The starting design is a 113-residue nanobody directed at the DNA repair protein RecO from Bacillaceae. All structures and binding outcomes here are computed predictions, not measurements.

Target sequence: DPDILMNIYEMKMLNVLGLHPILNQCSVCGSTDGLFSFSIREGGFICHRCIGKDPYHYKLSPSSVKLLRLFYYFDLARLGNISVKQETKEELKQVITAYYEEYSGLYLKTKKFLQSMEKFRNQI

Starting nanobody: EVQLVESGGGVVQPGGSLRLSCVASRIDIKNNLMAWYRQTPGNQRDWLATITSLGTLLYADSVKGRFTVSRDNAKNTVYLQMNSLRPEDTALYYCRDRSYNYWGQGTLVTVSS

Co-folded model of the target and the binder:
């Protein structure tokens, strides 16, 4: 699945680029148990007890939490065949894209581009 | 042992400026995500600003335009320049290495006439 292969590559590149998301615990309290969401501003997983710190957190299914950890931490040769539901793919795409946009500097370029397109559209 | 040591806190009048420093030892912060937080009594720490390994700067809405984060790799130091300070900025300010999840001890900023 090319979408999943791209997500694996993207997660592996975060370590190479030094953009280390916190995926082993809650970014706020350090807890390893609970239901997790993703917080861009806190830089990783945020547990259900801490979601109030980021009202713009991304809700994640348990499958998405597991896959983000798997893609980031584990050797590609050990992953075997992975079948992923479309809803989970959308969660992965959303979080990975948002993280890269904020932390790699692509957000500023994308935001300026979108703002330019909006101004152009409003003038027509 | 890895240490992050904040300094530069103090008492300042509203509208004033302060520059906080965070000196790292036993780690090289050049390629790390470094962030600033603050904490008032009875509350969890609030995120303020991040400087990434790639030099990207991110700010909380509450401080955007007033605070600037920067890094001096030669001195292994991260700075927080705080301008147009308000009484609500009174807090204990912490430096964090997010790449390895280390925290400093904090430096106190008091904004009071």
């Amino acid at each position: 699945d090319p979408d999943i292969l791209m997500n694996i590559y993207e997660m592996k590149m975060l370590n190479v680029l030094g953009l280390h998301p916190i995926l082993n615990q809650c970014s706020v309290c350090g807890s390893t148990d609970g239901l997790f969401s993703f917080s861009i501003r806190e830089g990783g997983f945020i547990c259900h007890r801490c979601i109030g710190k980021d009202p713009y957190h991304y809700k994640l299914s348990p499958s998405s939490v597991k896959l983000l950890r798997l893609f980031y931490y584990f050797d590609l040769a050990r992953l075997g065949n992975i079948s992923v539901k479309q809803e989970t793919k959308e969660e992965l795409k959303q979080v990975i894209t948002a993280y890269y946009e904020e932390y790699s500097g692509l957000y500023l370029k994308t935001k300026k581009f979108l703002q330019s397109m909006e101004k152009f559209r409003n003038q027509i | 042992e890895v240490q992050l040591v904040e300094s530069g806190g103090g008492v300042v009048q509203p509208g004033g400026s302060l520059r906080l420093s965070c000196v790292a030892s036993r780690i090289d912060i050049k390629n790390n995500l470094m962030a600033w937080y603050r904490q008032t009594p009875g509350n969890q720490r609030d995120w303020l600003a991040t400087i990434t390994s790639l030099g990207t700067l991110l700010y909380a809405d509450s401080v955007k335009g007033r605070f600037t984060v920067s890094r001096d790799n030669a001195k292994n130091t991260v700075y927080l320049q705080m301008n147009s300070l308000r009484p609500e900025d009174t807090a204990l300010y912490y430096c964090r290495d997010r790449s390895y999840n280390y925290w400093g001890q904090g430096t106190l900023v008091t904004v009071s006439s």

Numbering is sequential along each chain, with no antibody scheme. The binder's Leu33, Thr52, Thr56, Leu58 and Arg98 gather around target Tyr103. In CDR2, Ser53 hydrogen-bonds to the backbone of target Leu17 and Gly18. In CDR3, Arg96 bonds to the backbone of target Ser27, and Ser99 rests against target His20. From the framework, Asp46 forms a salt bridge with target Lys53, and Trp47 lies against target Arg41.

## Round 1

From what the model says, T52S/T56N/S99R likely enhances binding. Ser52 stays against target Tyr103 and adds a hydrogen bond to its backbone. Asn56 gives up threonine's backbone bonds but contacts target Tyr103 and Ser104, while the longer Arg99 gains a bond to target His20. Binder Tyr37 also bonds to target Glu42. The new bonds may outweigh those lost, and all three edits carry forward.

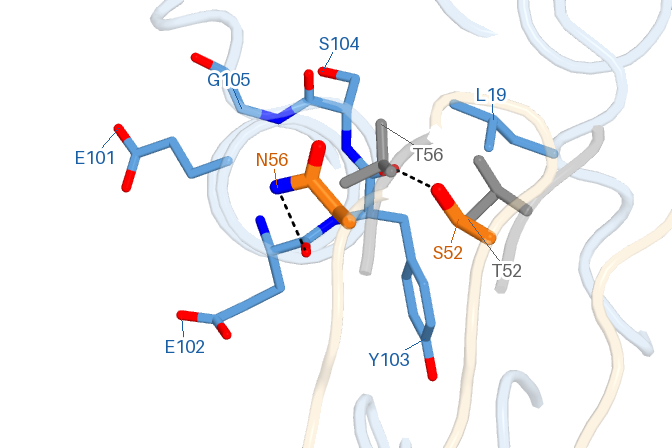
T56N and T52S near target Tyr103 and Ser104, with old side chains gray, new ones orange and target residues blue. Here and below, any dashes link polar atoms that lie close in one sampled model; a bond that most other predictions lack is treated as absent in the text.

## Round 2

With N32Y/T50Y/S52F/L54M in place, the binder is predicted to bind far worse. Thr50 and Ser52 sit directly against target Tyr103, so aromatic replacements may crowd it. The variant has no reliable pose to confirm this and is dropped.

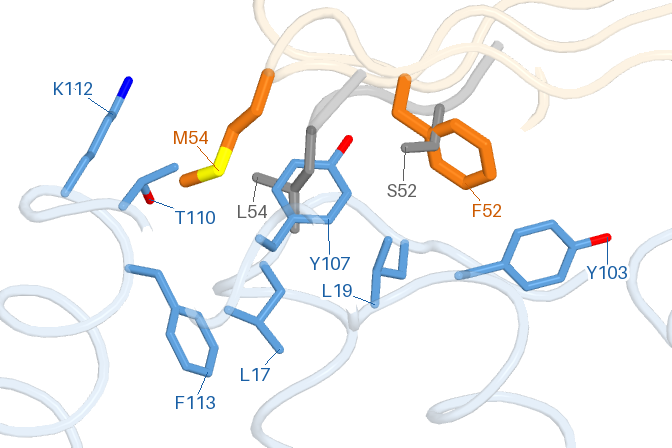
L54M and S52F near target Leu19, Tyr103 and Tyr107.

## Round 3

Variant S53N/A56 substitution aside, the set S53N/N56A/R99T brings a predicted gain in affinity. Asn53 keeps only the backbone bond to target Leu17, Ala56 retains contact with target Tyr103, and Thr99 nearly lets go of target His20. These local losses do not explain the gain, which may arise elsewhere: binder Asp61 now bonds to target Tyr56, and Arg98 reaches target His20 and Ile22. This becomes the running best.

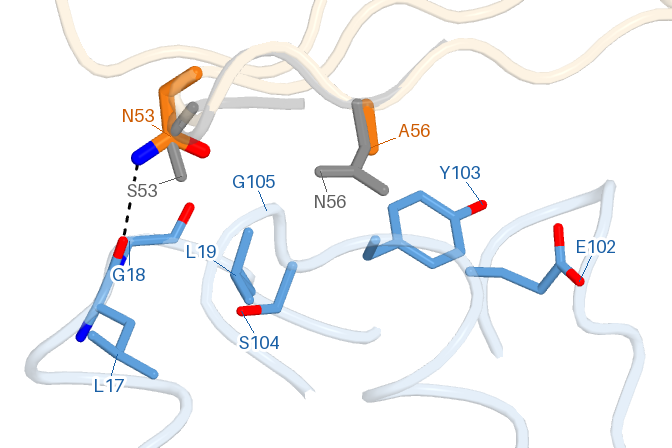
N56A and S53N near target Leu17, Gly18 and Tyr103.

## Round 4

L54K/L58T/T99N pushes predicted binding sharply downward. In the running best, Leu54 covers target Leu19, and Leu58 lies along target Glu102 and Tyr103. Charged or smaller polar replacements probably weaken this packing, though the model cannot place the variant with confidence.

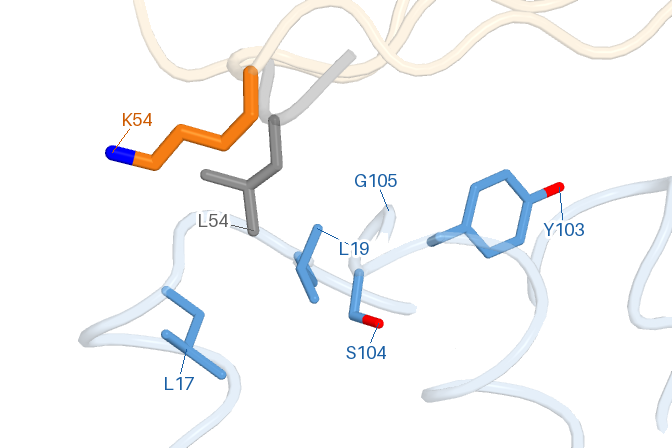
L54K near target Leu19 and Ser104.

## Round 5

As a variant of the running best, A56N/R96V/R98K is predicted to be a much weaker binder. No dependable pose emerges. Lysine may not reproduce Arg98's hydrogen bonds to target His20, Tyr99 and Tyr103, but removing Arg96 could matter too, despite its marginal contacts at this stage.

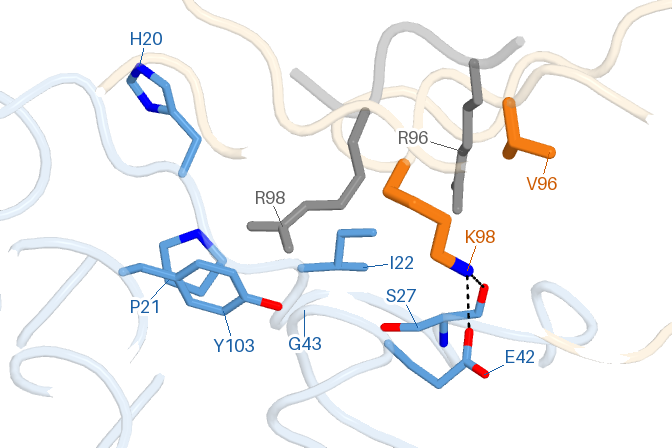
R98K and R96V near target His20, Ser27 and Tyr103.

## Round 6

According to the model, S52I/N53E/R98L likely diminishes binding greatly. All three original residues hydrogen-bond to the target. Isoleucine and leucine side chains cannot do so, and glutamate may suit the backbone of target Leu17 poorly. Without a settled pose, the cause stays open.

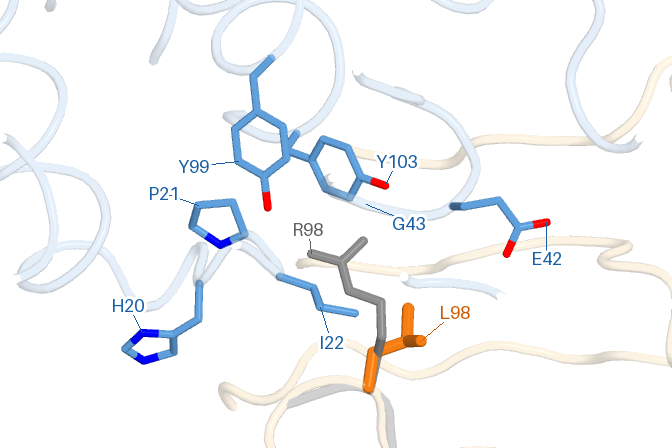
R98L overlaid on the earlier pose, near target Ile22, Tyr99 and Tyr103.

## Round 7

With N31F/R96L/R98Q in place, the binder is expected to bind far worse. Asn31 only grazes target Gly18, and Arg96 target Ile22 and Ser27, so Arg98 has the most contacts to lose. The variant's placement is uncertain, and no single edit can be blamed.

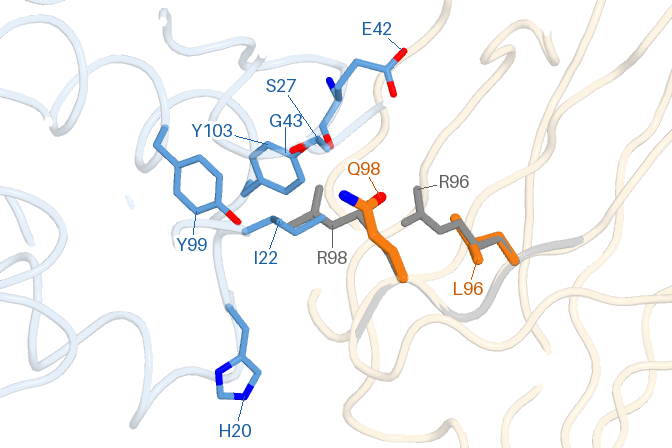
R98Q and R96L overlaid on the earlier pose, near target Ile22 and Ser27.

## Round 8

Variant L33N/N53S/R98G/T99R shows a computed gain in affinity. Asn33 trades contact with target Leu19 for a hydrogen bond to target Tyr99. Ser53 recovers its bond to target Gly18, and Arg99 its bond to target His20. Gly98 surrenders the arginine's network, while Arg96 now bonds to the backbone of target Ser27 and Glu42, perhaps using the freed space. Arg98 is thus dispensable in this combination, and all four edits carry forward.

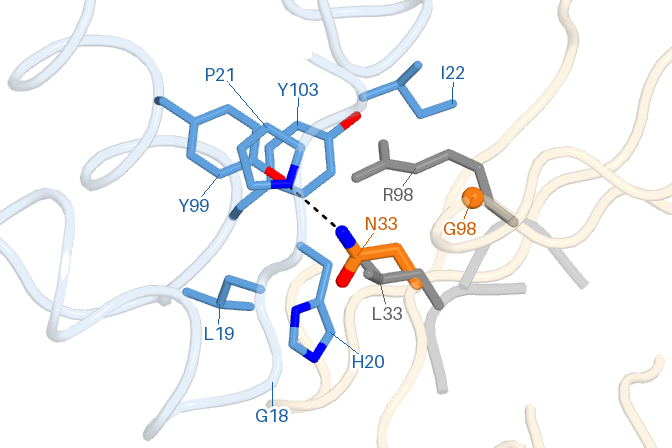
R98G and L33N near target His20, Tyr99 and Tyr103.

## Round 9

S53D/L54K/L58H/R99K drives modelled binding steeply downward. No trustworthy pose remains. Aspartate puts a negative charge where Ser53 bonds to the target's backbone, and both CDR2 leucines again become more polar. Either change could be costly.

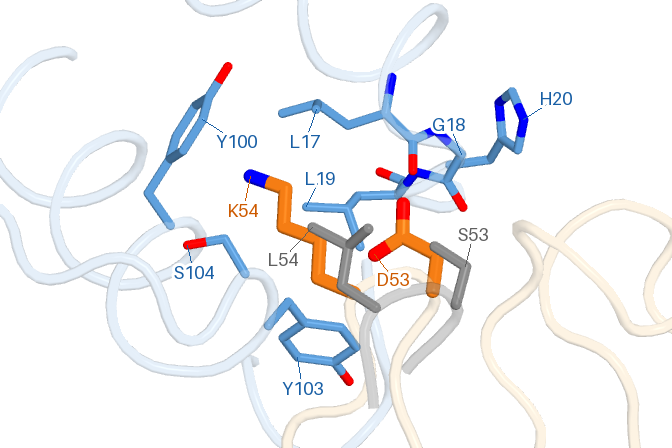
S53D and L54K overlaid on the earlier pose, near target Gly18 and Leu19.

## Round 10

Relative to the running best, S52H/L54N/L58F/R96H is a far weaker binder in the model. Histidine may be too bulky for Ser52's place beside target Tyr103, and too short to make Arg96's backbone bonds. The pose is too uncertain to tell.

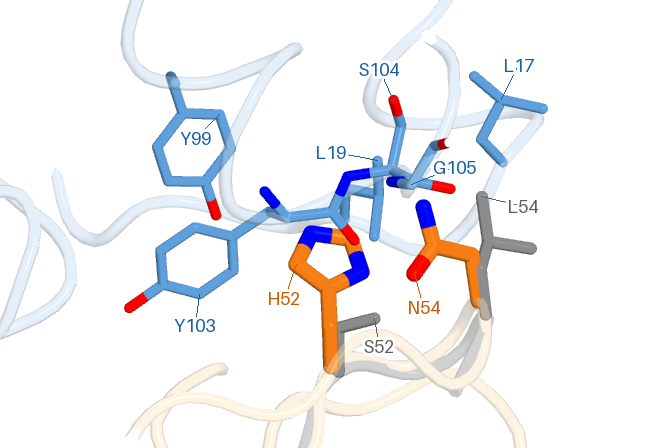
S52H and L54N overlaid on the earlier pose, near target Leu19 and Tyr103.

## Round 11

From what the model says, R96P likely diminishes binding severely. This edit alone removes the arginine that bonds to target Ser27 and Glu42, and leaves no convincing pose. Proline also constrains the backbone, so it may distort the base of CDR3 as well.

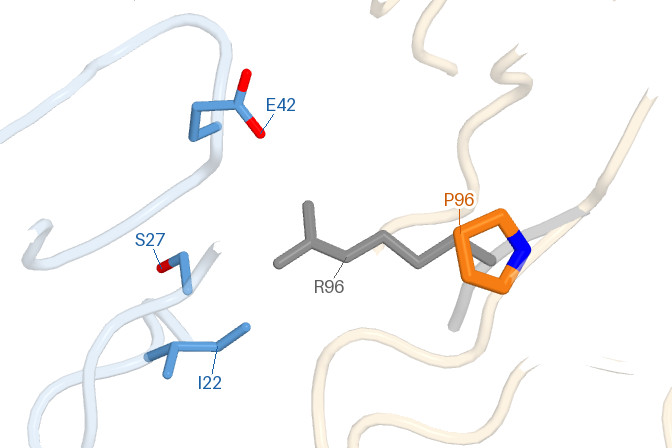
R96P overlaid on the earlier pose, near target Ile22, Ser27 and Glu42.

## Round 12

With S53K in place, the binder is predicted to bind much worse. Serine's bonds to target Leu17 and Gly18 disappear, lysine finds no steady partner, and the nanobody docks differently. A long, charged side chain probably cannot fit so close to the target's backbone.

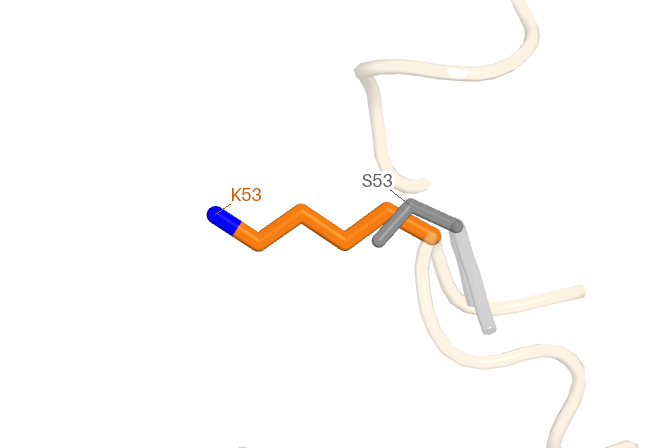
S53K with the two binders superimposed and no target residue drawn.

## Round 13

Variant S52T/S53T/L58V gives a large predicted loss in affinity. These conservative edits put branching close to the binder's backbone beside target Tyr103 and Gly18, and no clear pose results. The starting design accommodates Thr52, so crowding by Thr53 or the shorter reach of Val58 seems more likely.

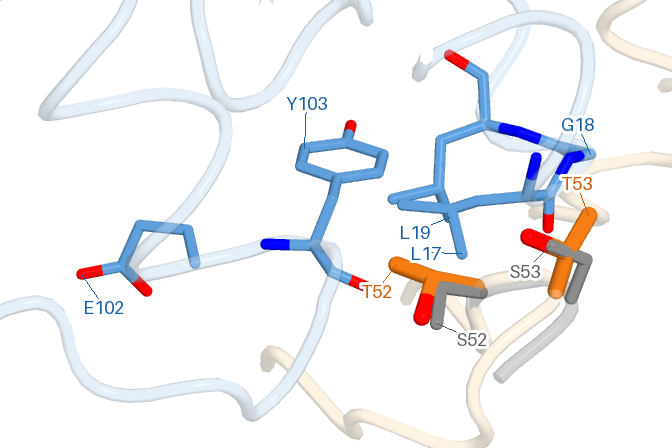
S53T and S52T overlaid on the earlier pose, near target Gly18 and Tyr103.

## Round 14

S53N/L54S/R96Q sends expected binding far downward. Asn53 is tolerated in round 3, which points toward the loss of Leu54's packing against target Leu19 or of Arg96's backbone bonds. There is no reliable structure to separate these.

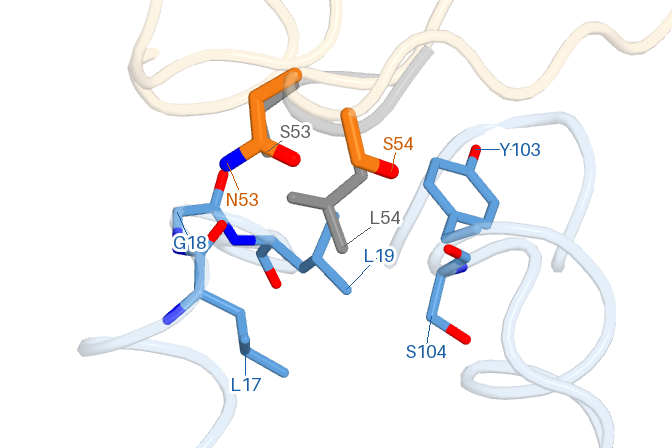
L54S and S53N overlaid on the earlier pose, near target Leu17 and Leu19.

## Round 15

As a variant of the running best, N33I/R99G/N101G is computed to be much weaker. It removes the side chains that bond to target Tyr99 and His20 and contact target Ile22. The glycines may also loosen CDR3, and the model finds no firm placement.

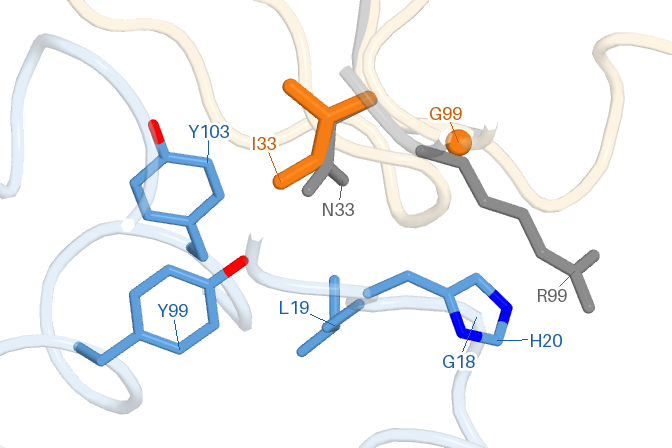
N33I and R99G overlaid on the earlier pose, near target His20 and Tyr99.

## Round 16

The model suggests that T50A/S52G/A56S/L58F greatly diminishes binding. All four original residues touch target Tyr103. Shrinking two and enlarging the others plausibly spoils the fit around that ring, although the variant's pose is unresolved.

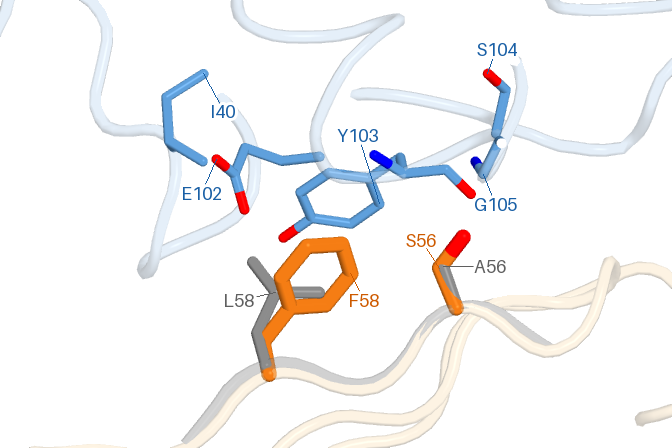
L58F and A56S overlaid on the earlier pose, near target Glu102 and Tyr103.

## Round 17

With N33V/R99H/N101Y in place, predicted binding is far worse. Valine cannot make Asn33's bond to target Tyr99, and the new rings may fit poorly at target His20 and Ile22. No credible pose emerges, and the round 8 design remains the running best.

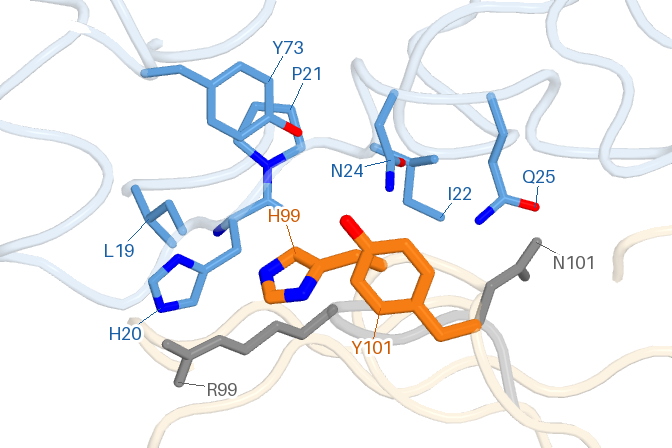
N101Y and R99H overlaid on the earlier pose, near target His20 and Ile22.

## Round 18

Variant G98F yields a predicted gain in affinity. Where glycine hardly reaches the target, phenylalanine lies against target Ile22, Glu42 and Gly43, probably filling vacant space. Binder Asn33 gains contact with target Leu19, and Arg96 exchanges its bond to target Glu42 for one to the side chain of target Ser27. The edit is kept.

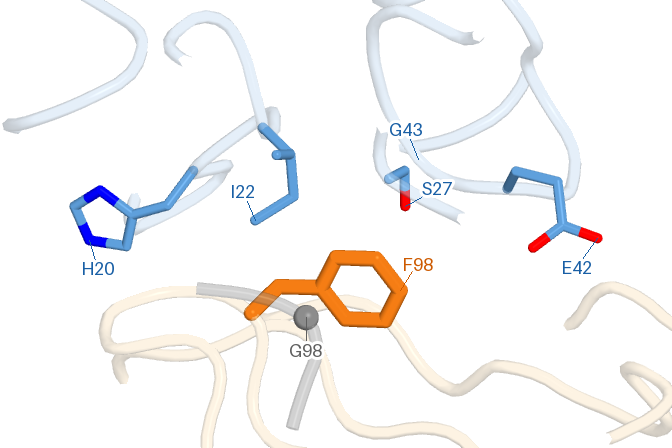
G98F near target Ile22, Glu42 and Gly43.

## Round 19

N33R/S52M/L54I/L58W pushes computed binding strongly downward. The nanobody adopts another pose, with Met52 on target Ile22 and Trp58 on target His20, both away from target Tyr103. Ile54 merely brushes target Gln25, although Arg33 bonds to target His20 and Tyr99. The added bulk may prevent the original CDR2 fit, and the variant is dropped.

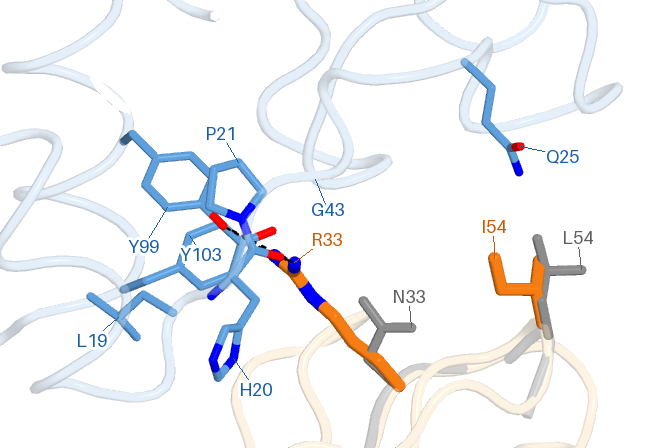
N33R and L54I with the two binders superimposed, near target His20, Gln25 and Tyr99.

## What the predictions favor

The overall best is the round 18 design, predicted to bind far better than the start. Its net edits are L33N/T52S/T56A/R98F/S99R.

Final nanobody: EVQLVESGGGVVQPGGSLRLSCVASRIDIKNNNMAWYRQTPGNQRDWLATISSLGALLYADSVKGRFTVSRDNAKNTVYLQMNSLRPEDTALYYCRDFRYNYWGQGTLVTVSS

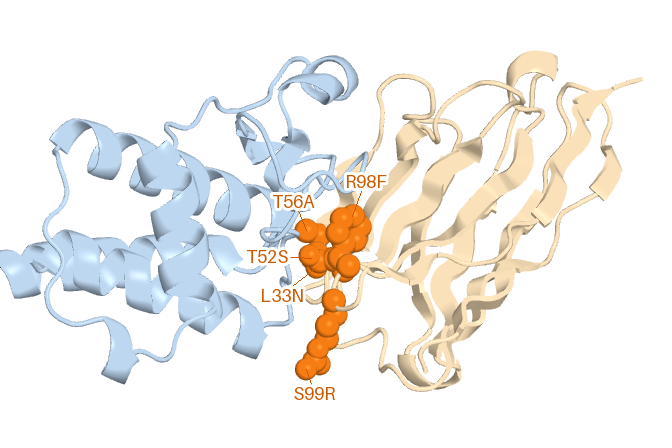
The final complex, with the target pale blue, the binder pale orange and side chains that differ from the start as orange spheres.

The predictions favor a close fit around target Tyr103: small residues at binder positions 50, 52 and 56, leucine at 58, and Asn33 bonding to nearby target Tyr99. Binder position 53 suits a small hydrogen-bond donor facing the target's backbone, and Leu54 covers target Leu19. In CDR3, they favor Arg96 reaching target Ser27, Phe98 against target Ile22, and Arg99 over target His20. Framework contacts with target Arg41, Glu42 and Lys53 complete the interface.

The clearest things to avoid are lysine at binder position 53 and proline at 96, each tested alone. Bulk at 52, replacement of either CDR2 leucine, and other substitutes for Arg96 also look unfavorable, though that evidence comes only from combined edits.